User: The target is a holin from Gammaproteobacteria, possibly just one domain of it, and the binder is a 92-residue minibinder.

Target: MYLILLRFWLRRFTFTFAAAVMMLGYWNYTHYGFTQNVIINTWAWSLVAAVITSSLTTYLAYLRARKATRKAQEKSSPK

Starting design: SPALIKIAKDYIEDLSEILETGDASDAELEEALMRAVVAIMEAEAEAHDDDEEQRQLNKLKDELMEKAQQVFNMLDAHFYQFLHHFFFHFFN

Structure prediction before any mutation:
């Protein structure tokens, strides 16, 4: 089961990281030029943004599914 | 816990129906798969030391792994179709 969750996280991470590199790279290049410091900064912040965004969105999806399971459990065990 | 095993079985059946239909969105596929995964994780966490319950859980895990591969194959195919359409328009 953890492999499936890891696959969800990796899918979200890959998409987010690619988007962040393109957006931050363009923004940094147009404002600061093409230097080694700009390249390093772009990749570092893209990595941070991708990790945070993919982890948060995966965790929220997990919580939604957990709520659905608990709600279904209540129906099969009436109070 | 028989109740959680039944819930997990129902979610796996729902996922199978969505896969057979083939017109579900990527979000619907992901949600259906996540529900089934979480239900099995909760059923496993509340599982008793009962051979029949463990056998049912192992069977559901195997079914879910097979369905999960199908879901990711479909999601990857949709992503590649999007990229192909984007590149075709971008390079025209």
């Amino acid at each position: 089961m953890y492999l499936i969750l890891l696959r969800f996280w990796l899918r979200r991470f890959t998409f987010t990281f690619a988007a962040a590199v393109m957006m931050l790279g363009y923004w940094n290049y147009t404002h600061y030029g093409f230097t080694q410091n700009v390249i390093i900064n772009t990749w570092a912040w893209s990595l941070v943004a991708a990790v945070i965004t993919s982890s948060l969105t995966t965790y929220l999806a997990y919580l939604r599914a957990r709520k659905a399971t608990r709600k279904a459990q209540e129906k099969s065990s009436p109070k | 816990s028989p109740a959680l095993i039944k819930i997990a079985k129902d979610y796996i059946e729902d996922l199978s129906e969505i896969l057979e239909t083939g017109d579900a969105s990527d979000a619907e596929l992901e949600e259906a798969l996540m529900r089934a995964v979480v239900a099995i994780m909760e059923a496993e966490a509340e599982a008793h030391d009962d051979d029949e319950e463990q056998r049912q859980l192992n069977k559901l895990k195997d079914e879910l792994m097979e369905k999960a591969q199908q879901v990711f194959n479909m999601l990857d195919a949709h992503f590649y179709q999007f990229l192909h359409h984007f590149f075709f328009h971008f390079f025209n």

What is the site like?

Reply: It is mostly helical. The target offers a hydrophobic patch of Met1, Ile4, Leu5 and Phe8, bordered by Arg7, Arg11 and Arg12, and a second stretch from Ala61 to Gln73. Binder helix 1 (including positions 3 to 13) meets the far end of that stretch, helix 2 (26 to 46) spans both regions, and helix 3 (61 to 90) follows the patch and its arginines.

All structures and binding outcomes here are predictions from modeled interfaces, not measurements. Each mutant is compared with the template, the best design so far.

User: What does I7L+V38L+E42M do?

Reply: It gives a large predicted loss, with no reliable binding arrangement. In the template, binder Ile7 rests against target Ala72 and Gln73, Val38 fits among target Tyr62, Ala65 and Arg66, and Glu42 pairs with that arginine. Methionine cannot form the salt bridge, and leucine may crowd position 38.

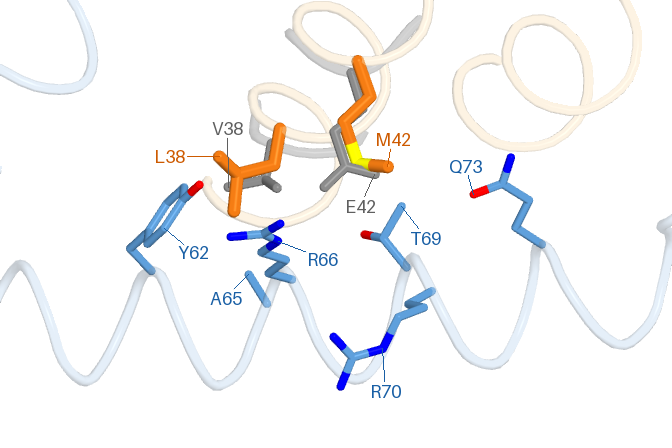
V38L and E42M near target Tyr62, Ala65 and Arg66, with old side chains gray, new ones orange and target residues blue. Each close-up shows one of several predicted models, with close polar atoms joined by dashes; the discussion ignores those that don't recur across predictions.

User: And A3D+Q69D+L75M?

Reply: A predicted gain makes this the template. Binder Asp69 forms a salt bridge with target Arg7, where glutamine had no steady partner. Met75 keeps leucine's contact with target Arg11, and Asp3 only grazes the target. The new charge pair plausibly helps, although binder Glu30 loses its bridge to Arg11 and no mutation is tested alone.

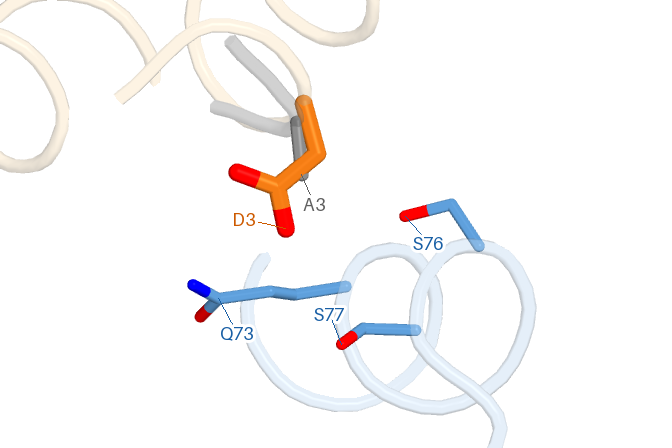
A3D near target Gln73, Ser76 and Ser77.

User: How does S1T+D3P+L4I+E42N fare?

Reply: The predicted loss is large. Binder Ile4 and Asn42 only brush target Gln73 and Thr69, respectively, which their predecessors lay against. Pro3 and the loop residue Thr1 also give up faint contacts with Gln73, suggesting that this edge loosens.

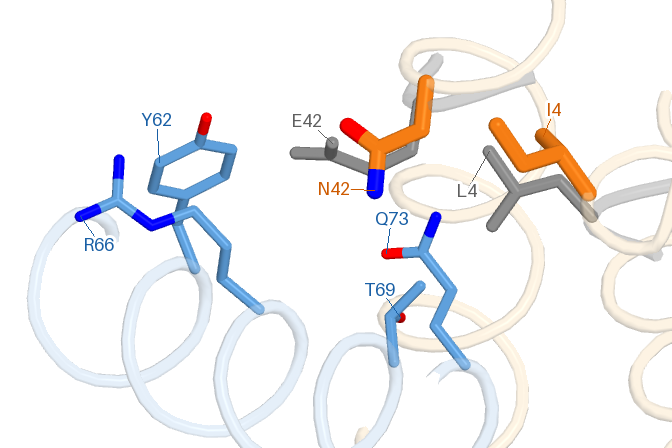
E42N and L4I near target Arg66, Thr69 and Gln73.

User: What about S1R+L33V+E44M?

Reply: This brings a large predicted loss. Binder Leu33 touches target Ile4 and Phe8, whereas the shorter valine reaches only Phe8, probably leaving the patch less well covered. Neither Arg1 nor Met44 of the binder finds a steady partner.

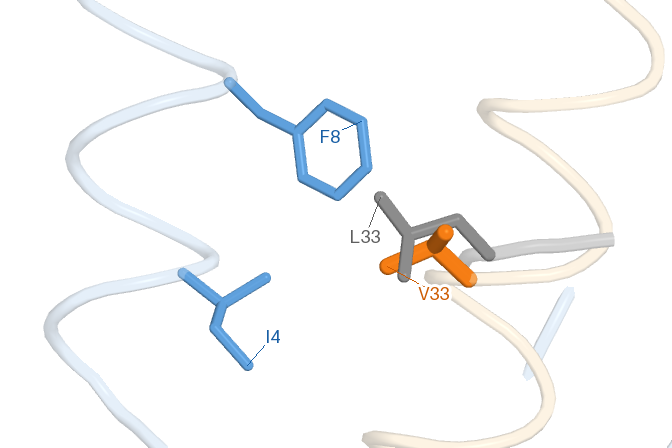
L33V beside target Ile4 and Phe8.

User: What comes of L64W+A68G+D69E?

Reply: A predicted loss follows. Binder Trp64 trades leucine's contact with target Met1 for Phe8, and binder Leu33 loses target Ile4, as though displaced by the ring. Gly68 lacks the methyl that touched Ile4, and Glu69 misses target Arg7.

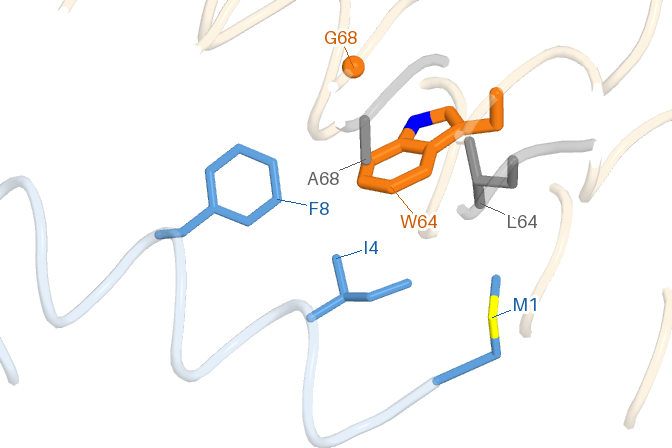
L64W and A68G near target Met1, Ile4 and Phe8.

User: And L33K+K61L+F72Q+D76Y?

Reply: The predicted loss is large, and no trustworthy complex emerges. Binder Leu33 and Phe72, which both cover target Phe8, become charged and polar, likely a poor match for its ring. Position 76 can no longer make a salt bridge with target Arg11, and leucine replaces the lysine lying against target Met1.

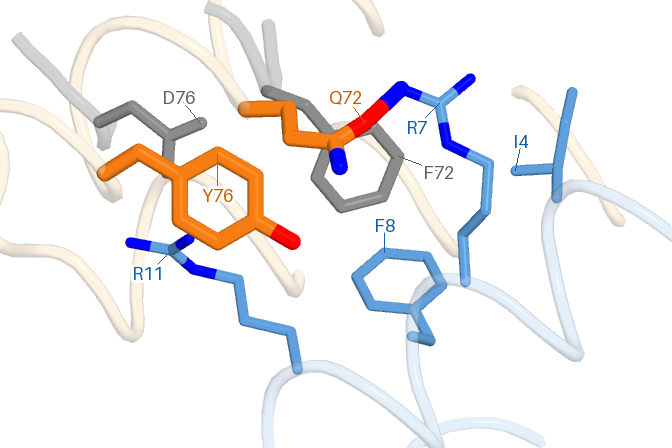
F72Q and D76Y near target Arg7, Phe8 and Arg11.

User: How about M34W+R35I+V38W?

Reply: It shows a large predicted loss, with no dependable placement. Binder Met34 nestles among target Leu5, Phe8, Ala61, Tyr62 and Ala65, with Val38 alongside, so two rigid tryptophans probably overfill the space. The replaced Arg35 only skims the target.

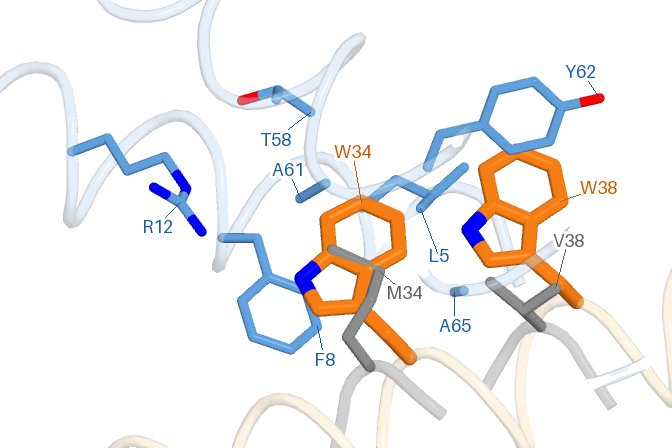
M34W and V38W among target Leu5, Phe8, Tyr62 and Ala65.

User: What happens with I7F+M41R+F79L?

Reply: The result is a predicted loss. Binder Phe7 extends its contacts to target Ser76, but Leu79 no longer reaches target Phe15. Arg41 hydrogen-bonds to target Tyr62, abandoning methionine's contacts with target Met1, Tyr2 and Leu5. That bond seems a poor exchange for hydrophobic cover.

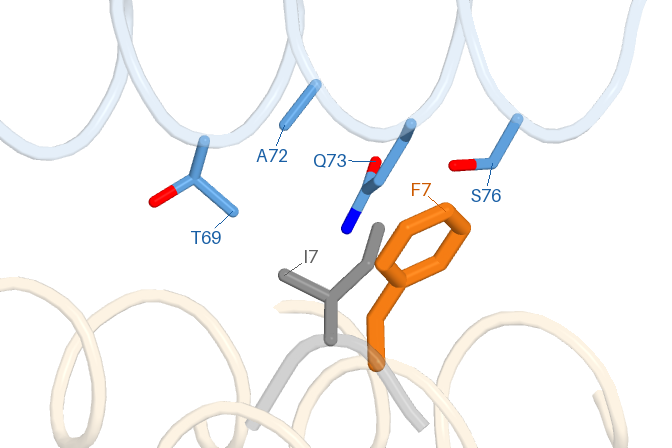
I7F beside target Ala72, Gln73 and Ser76.

User: And L4H+E42D+D69G?

Reply: This mutant registers a predicted loss. Binder His4 adds a hydrogen bond to target Gln73, but the shorter Asp42 only grazes target Thr69, and Gly69 forfeits the bridge to target Arg7. Those sacrifices may outweigh the new bond.

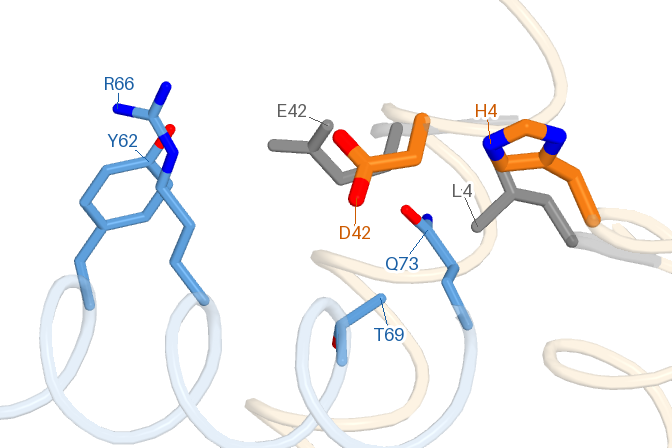
E42D and L4H near target Thr69 and Gln73.

User: What does I7L+D69E+M75Y+H89F give?

Reply: It gives a large predicted loss. Binder Leu7 shifts from target Gln73 toward Thr69, and Glu69 misses target Arg7. Tyr75 still touches target Arg11, but binder Phe72 and Asp76 lose that arginine, perhaps because the ring intrudes. Phe89 makes no lasting contact.

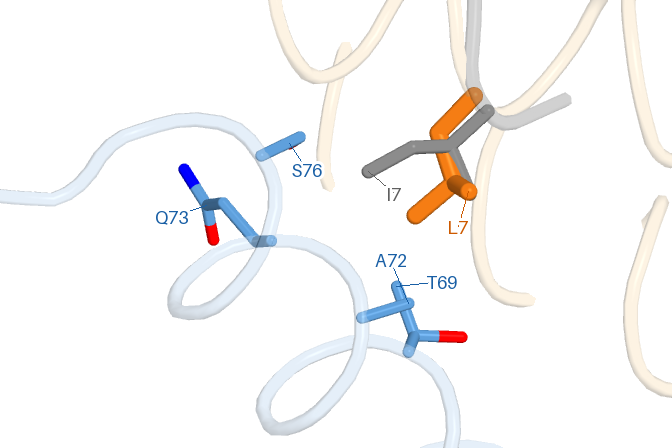
I7L near target Thr69, Ala72 and Gln73.

User: How does L64W+F72W+F79V compare?

Reply: It comes out as a predicted loss. Binder Trp64 again leaves target Met1 while Leu33 loses target Ile4. Trp72 retains target Arg7 but not Phe8 or Arg11, and Val79 falls short of target Phe15. Larger rings appear to disturb the fit.

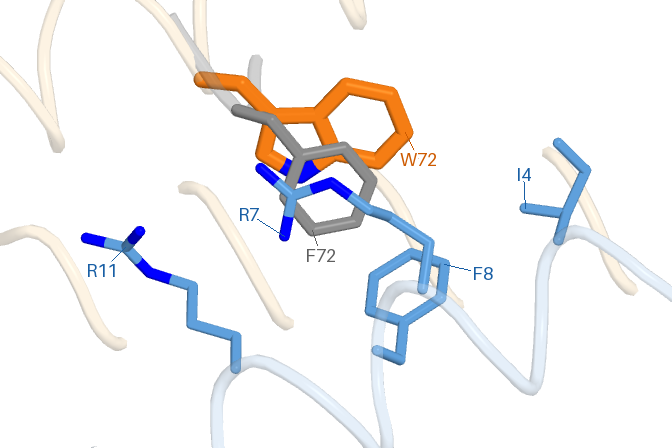
F72W near target Arg7, Phe8 and Arg11.

User: And E13A+L64V+F88L+F90H?

Reply: This is a predicted gain and becomes the template. Binder Val64 keeps target Met1 but releases Ile4, while the other three positions have no steady target contact before or after. Binder Tyr11 recovers a hydrogen bond to the backbone of target Ala68. The contacts do not clearly explain the gain.

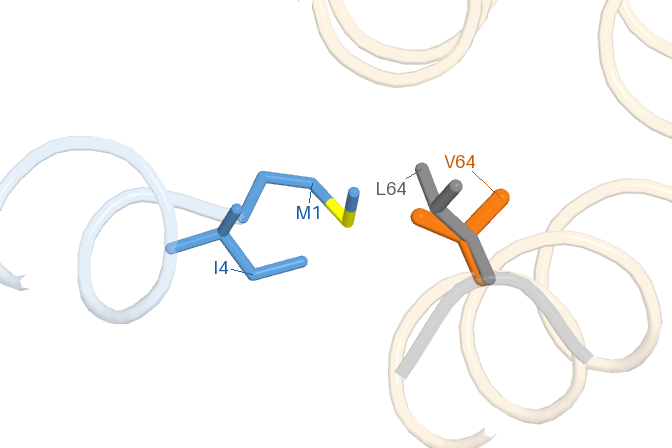
L64V beside target Met1 and Ile4.

User: What about I7D+L33F+E42Y+M65Y?

Reply: A large predicted loss results, without a credible docked structure. Tyrosine removes the bridges binder Glu42 makes in this template to target Arg66 and Arg70. Asp7 puts charge where isoleucine met target Ala72, and rings at binder positions 33 and 65 may crowd target Ile4.

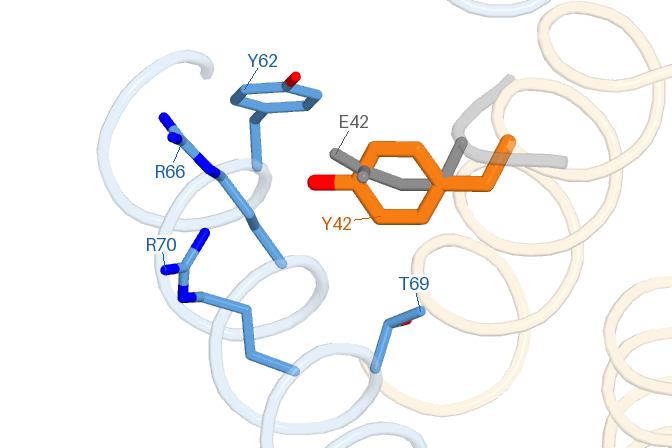
E42Y near target Arg66, Thr69 and Arg70.

User: How does E30F+L33V+D69E+D76Y do?

Reply: It suffers a large predicted loss. Binder Phe30 adds contact with target Ala61 but cannot keep the bridge to target Arg12. Val33 again misses target Ile4, and Tyr76 lets go of target Arg11. Glu69 does pair with target Arg7 here, so the damage probably lies elsewhere.

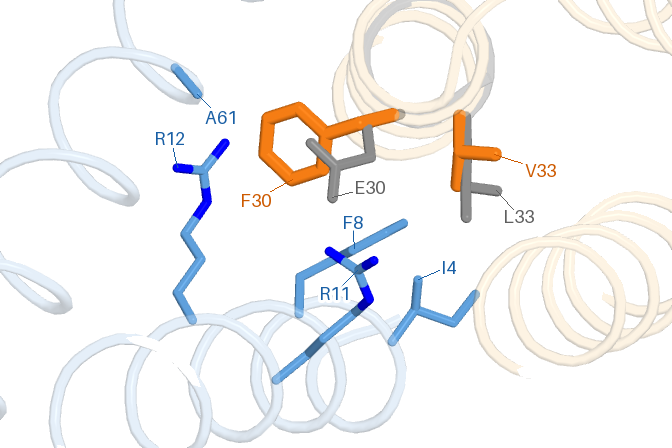
E30F and L33V near target Ile4, Phe8 and Arg12.

User: And Y11N+R35N+D76K?

Reply: The outcome is a predicted gain, and all three mutations enter the template. Binder Asn11 drops the hydrogen bond to target Ala68, Asn35 has less contact with target Ala65, and Lys76 gives up the bridge to target Arg11. However, binder Asp26 and Glu30 now both pair with Arg11. Handing this arginine to helix 2 may be what helps.

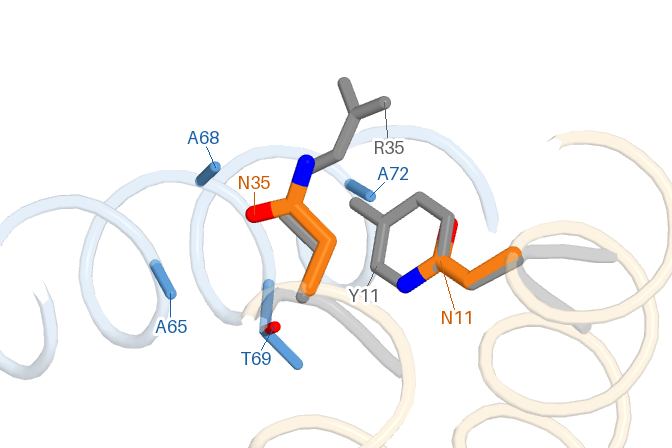
R35N and Y11N near target Ala65, Ala68 and Thr69.

User: What follows from I7L+E30T+K61R+F72H?

Reply: The mutant takes a large predicted loss. Binder Thr30 cannot bridge to target Arg11 and Arg12, and His72 hydrogen-bonds to Arg11 but leaves target Phe8. Leu7 again slips off target Gln73, while Arg61 preserves the contact with target Met1. Both charge pairing and hydrophobic cover seem to suffer.

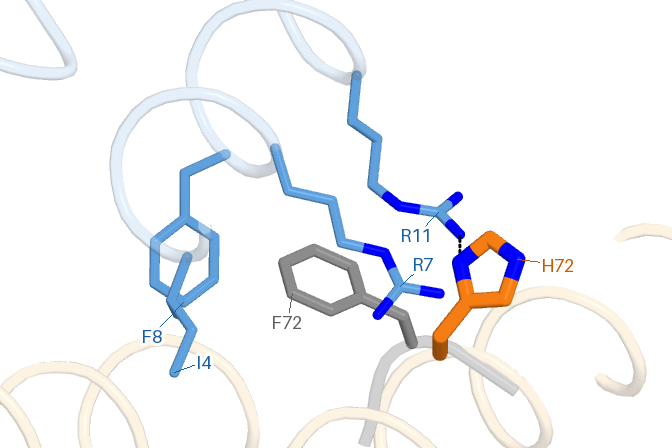
F72H near target Arg7, Phe8 and Arg11.

User: How about E31Q+L33A+M65F+F72W?

Reply: Here the predicted loss is large. Neutral Gln31 ends the binder's bridge to target Arg64, Ala33 cannot reach target Ile4, and Trp72 again misses target Phe8. Binder Phe65 adds contact with target Met1, apparently too little to compensate.

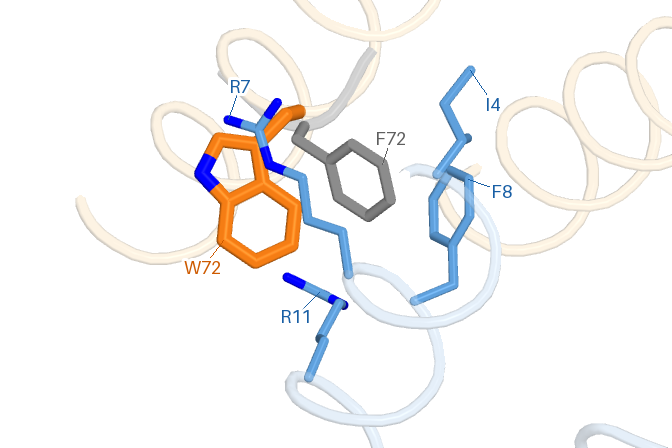
F72W near target Ile4, Arg7, Phe8 and Arg11.

User: And D3S+E46F+F72V?

Reply: That produces a large predicted loss. Binder Ser3 keeps aspartate's hydrogen bond to target Gln73, while Phe46 loses a faint contact there. Val72 only brushes target Arg7, probably too small to span Arg7, Phe8 and Arg11 as phenylalanine does.

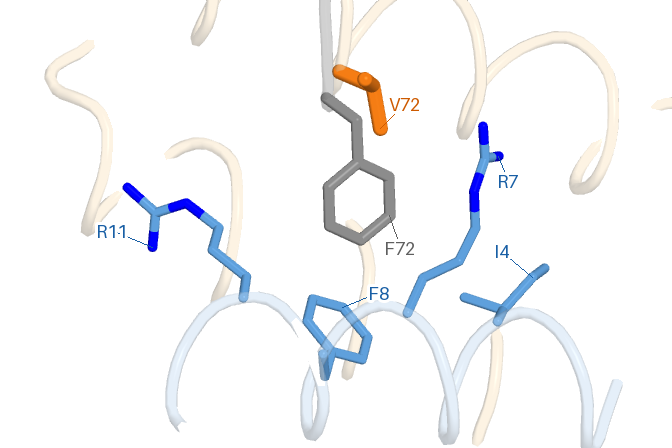
F72V near target Arg7, Phe8 and Arg11.

User: Which design is best overall?

Reply: The one carrying A3D+Q69D+L75M, E13A+L64V+F88L+F90H and Y11N+R35N+D76K. It shows a large predicted gain over the start, with a confidently modeled interface.

Its sequence: SPDLIKIAKDNIADLSEILETGDASDAELEEALMNAVVAIMEAEAEAHDDDEEQRQLNKLKDEVMEKADQVFNMMKAHFYQFLHHFFLHHFN

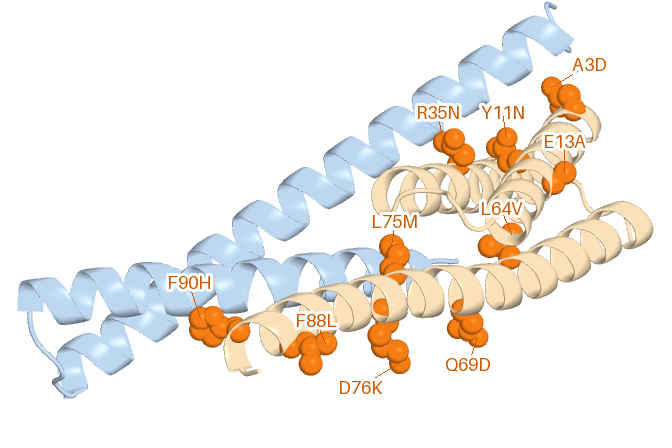
The whole final complex, with the target pale blue, the binder pale orange and side chains that differ from the start as orange spheres.

User: What does this target want from a binder?

Reply: The predictions favor a snug hydrophobic center edged with acids, though grouped mutations leave each position's role an inference. Binder Leu33, Met34, Val37, Met41 and Phe72 cover the target's hydrophobic patch, helped by a modest aliphatic side chain at 64 and Ala68. Binder Val38 fits beside target Tyr62, Phe79 reaches target Phe15, and Leu4 and Ile7 meet target Gln73.

Around that center, the predictions favor binder Asp69 for target Arg7, Asp26 and Glu30 for target Arg11, Glu30 also for Arg12, Glu31 for Arg64, and Glu42 near Arg66 and Arg70. An acid at binder position 76 appears dispensable when helix 2 takes over Arg11.

They disfavor tryptophan at binder positions 34, 38 and 64, charge at 7, 33 and 41, and removal of the acids at 30, 42 and 69. Every tested replacement of binder Ile7, Leu33, Glu42 or Phe72 appears in a mutant with a predicted loss, so the predictions favor keeping them.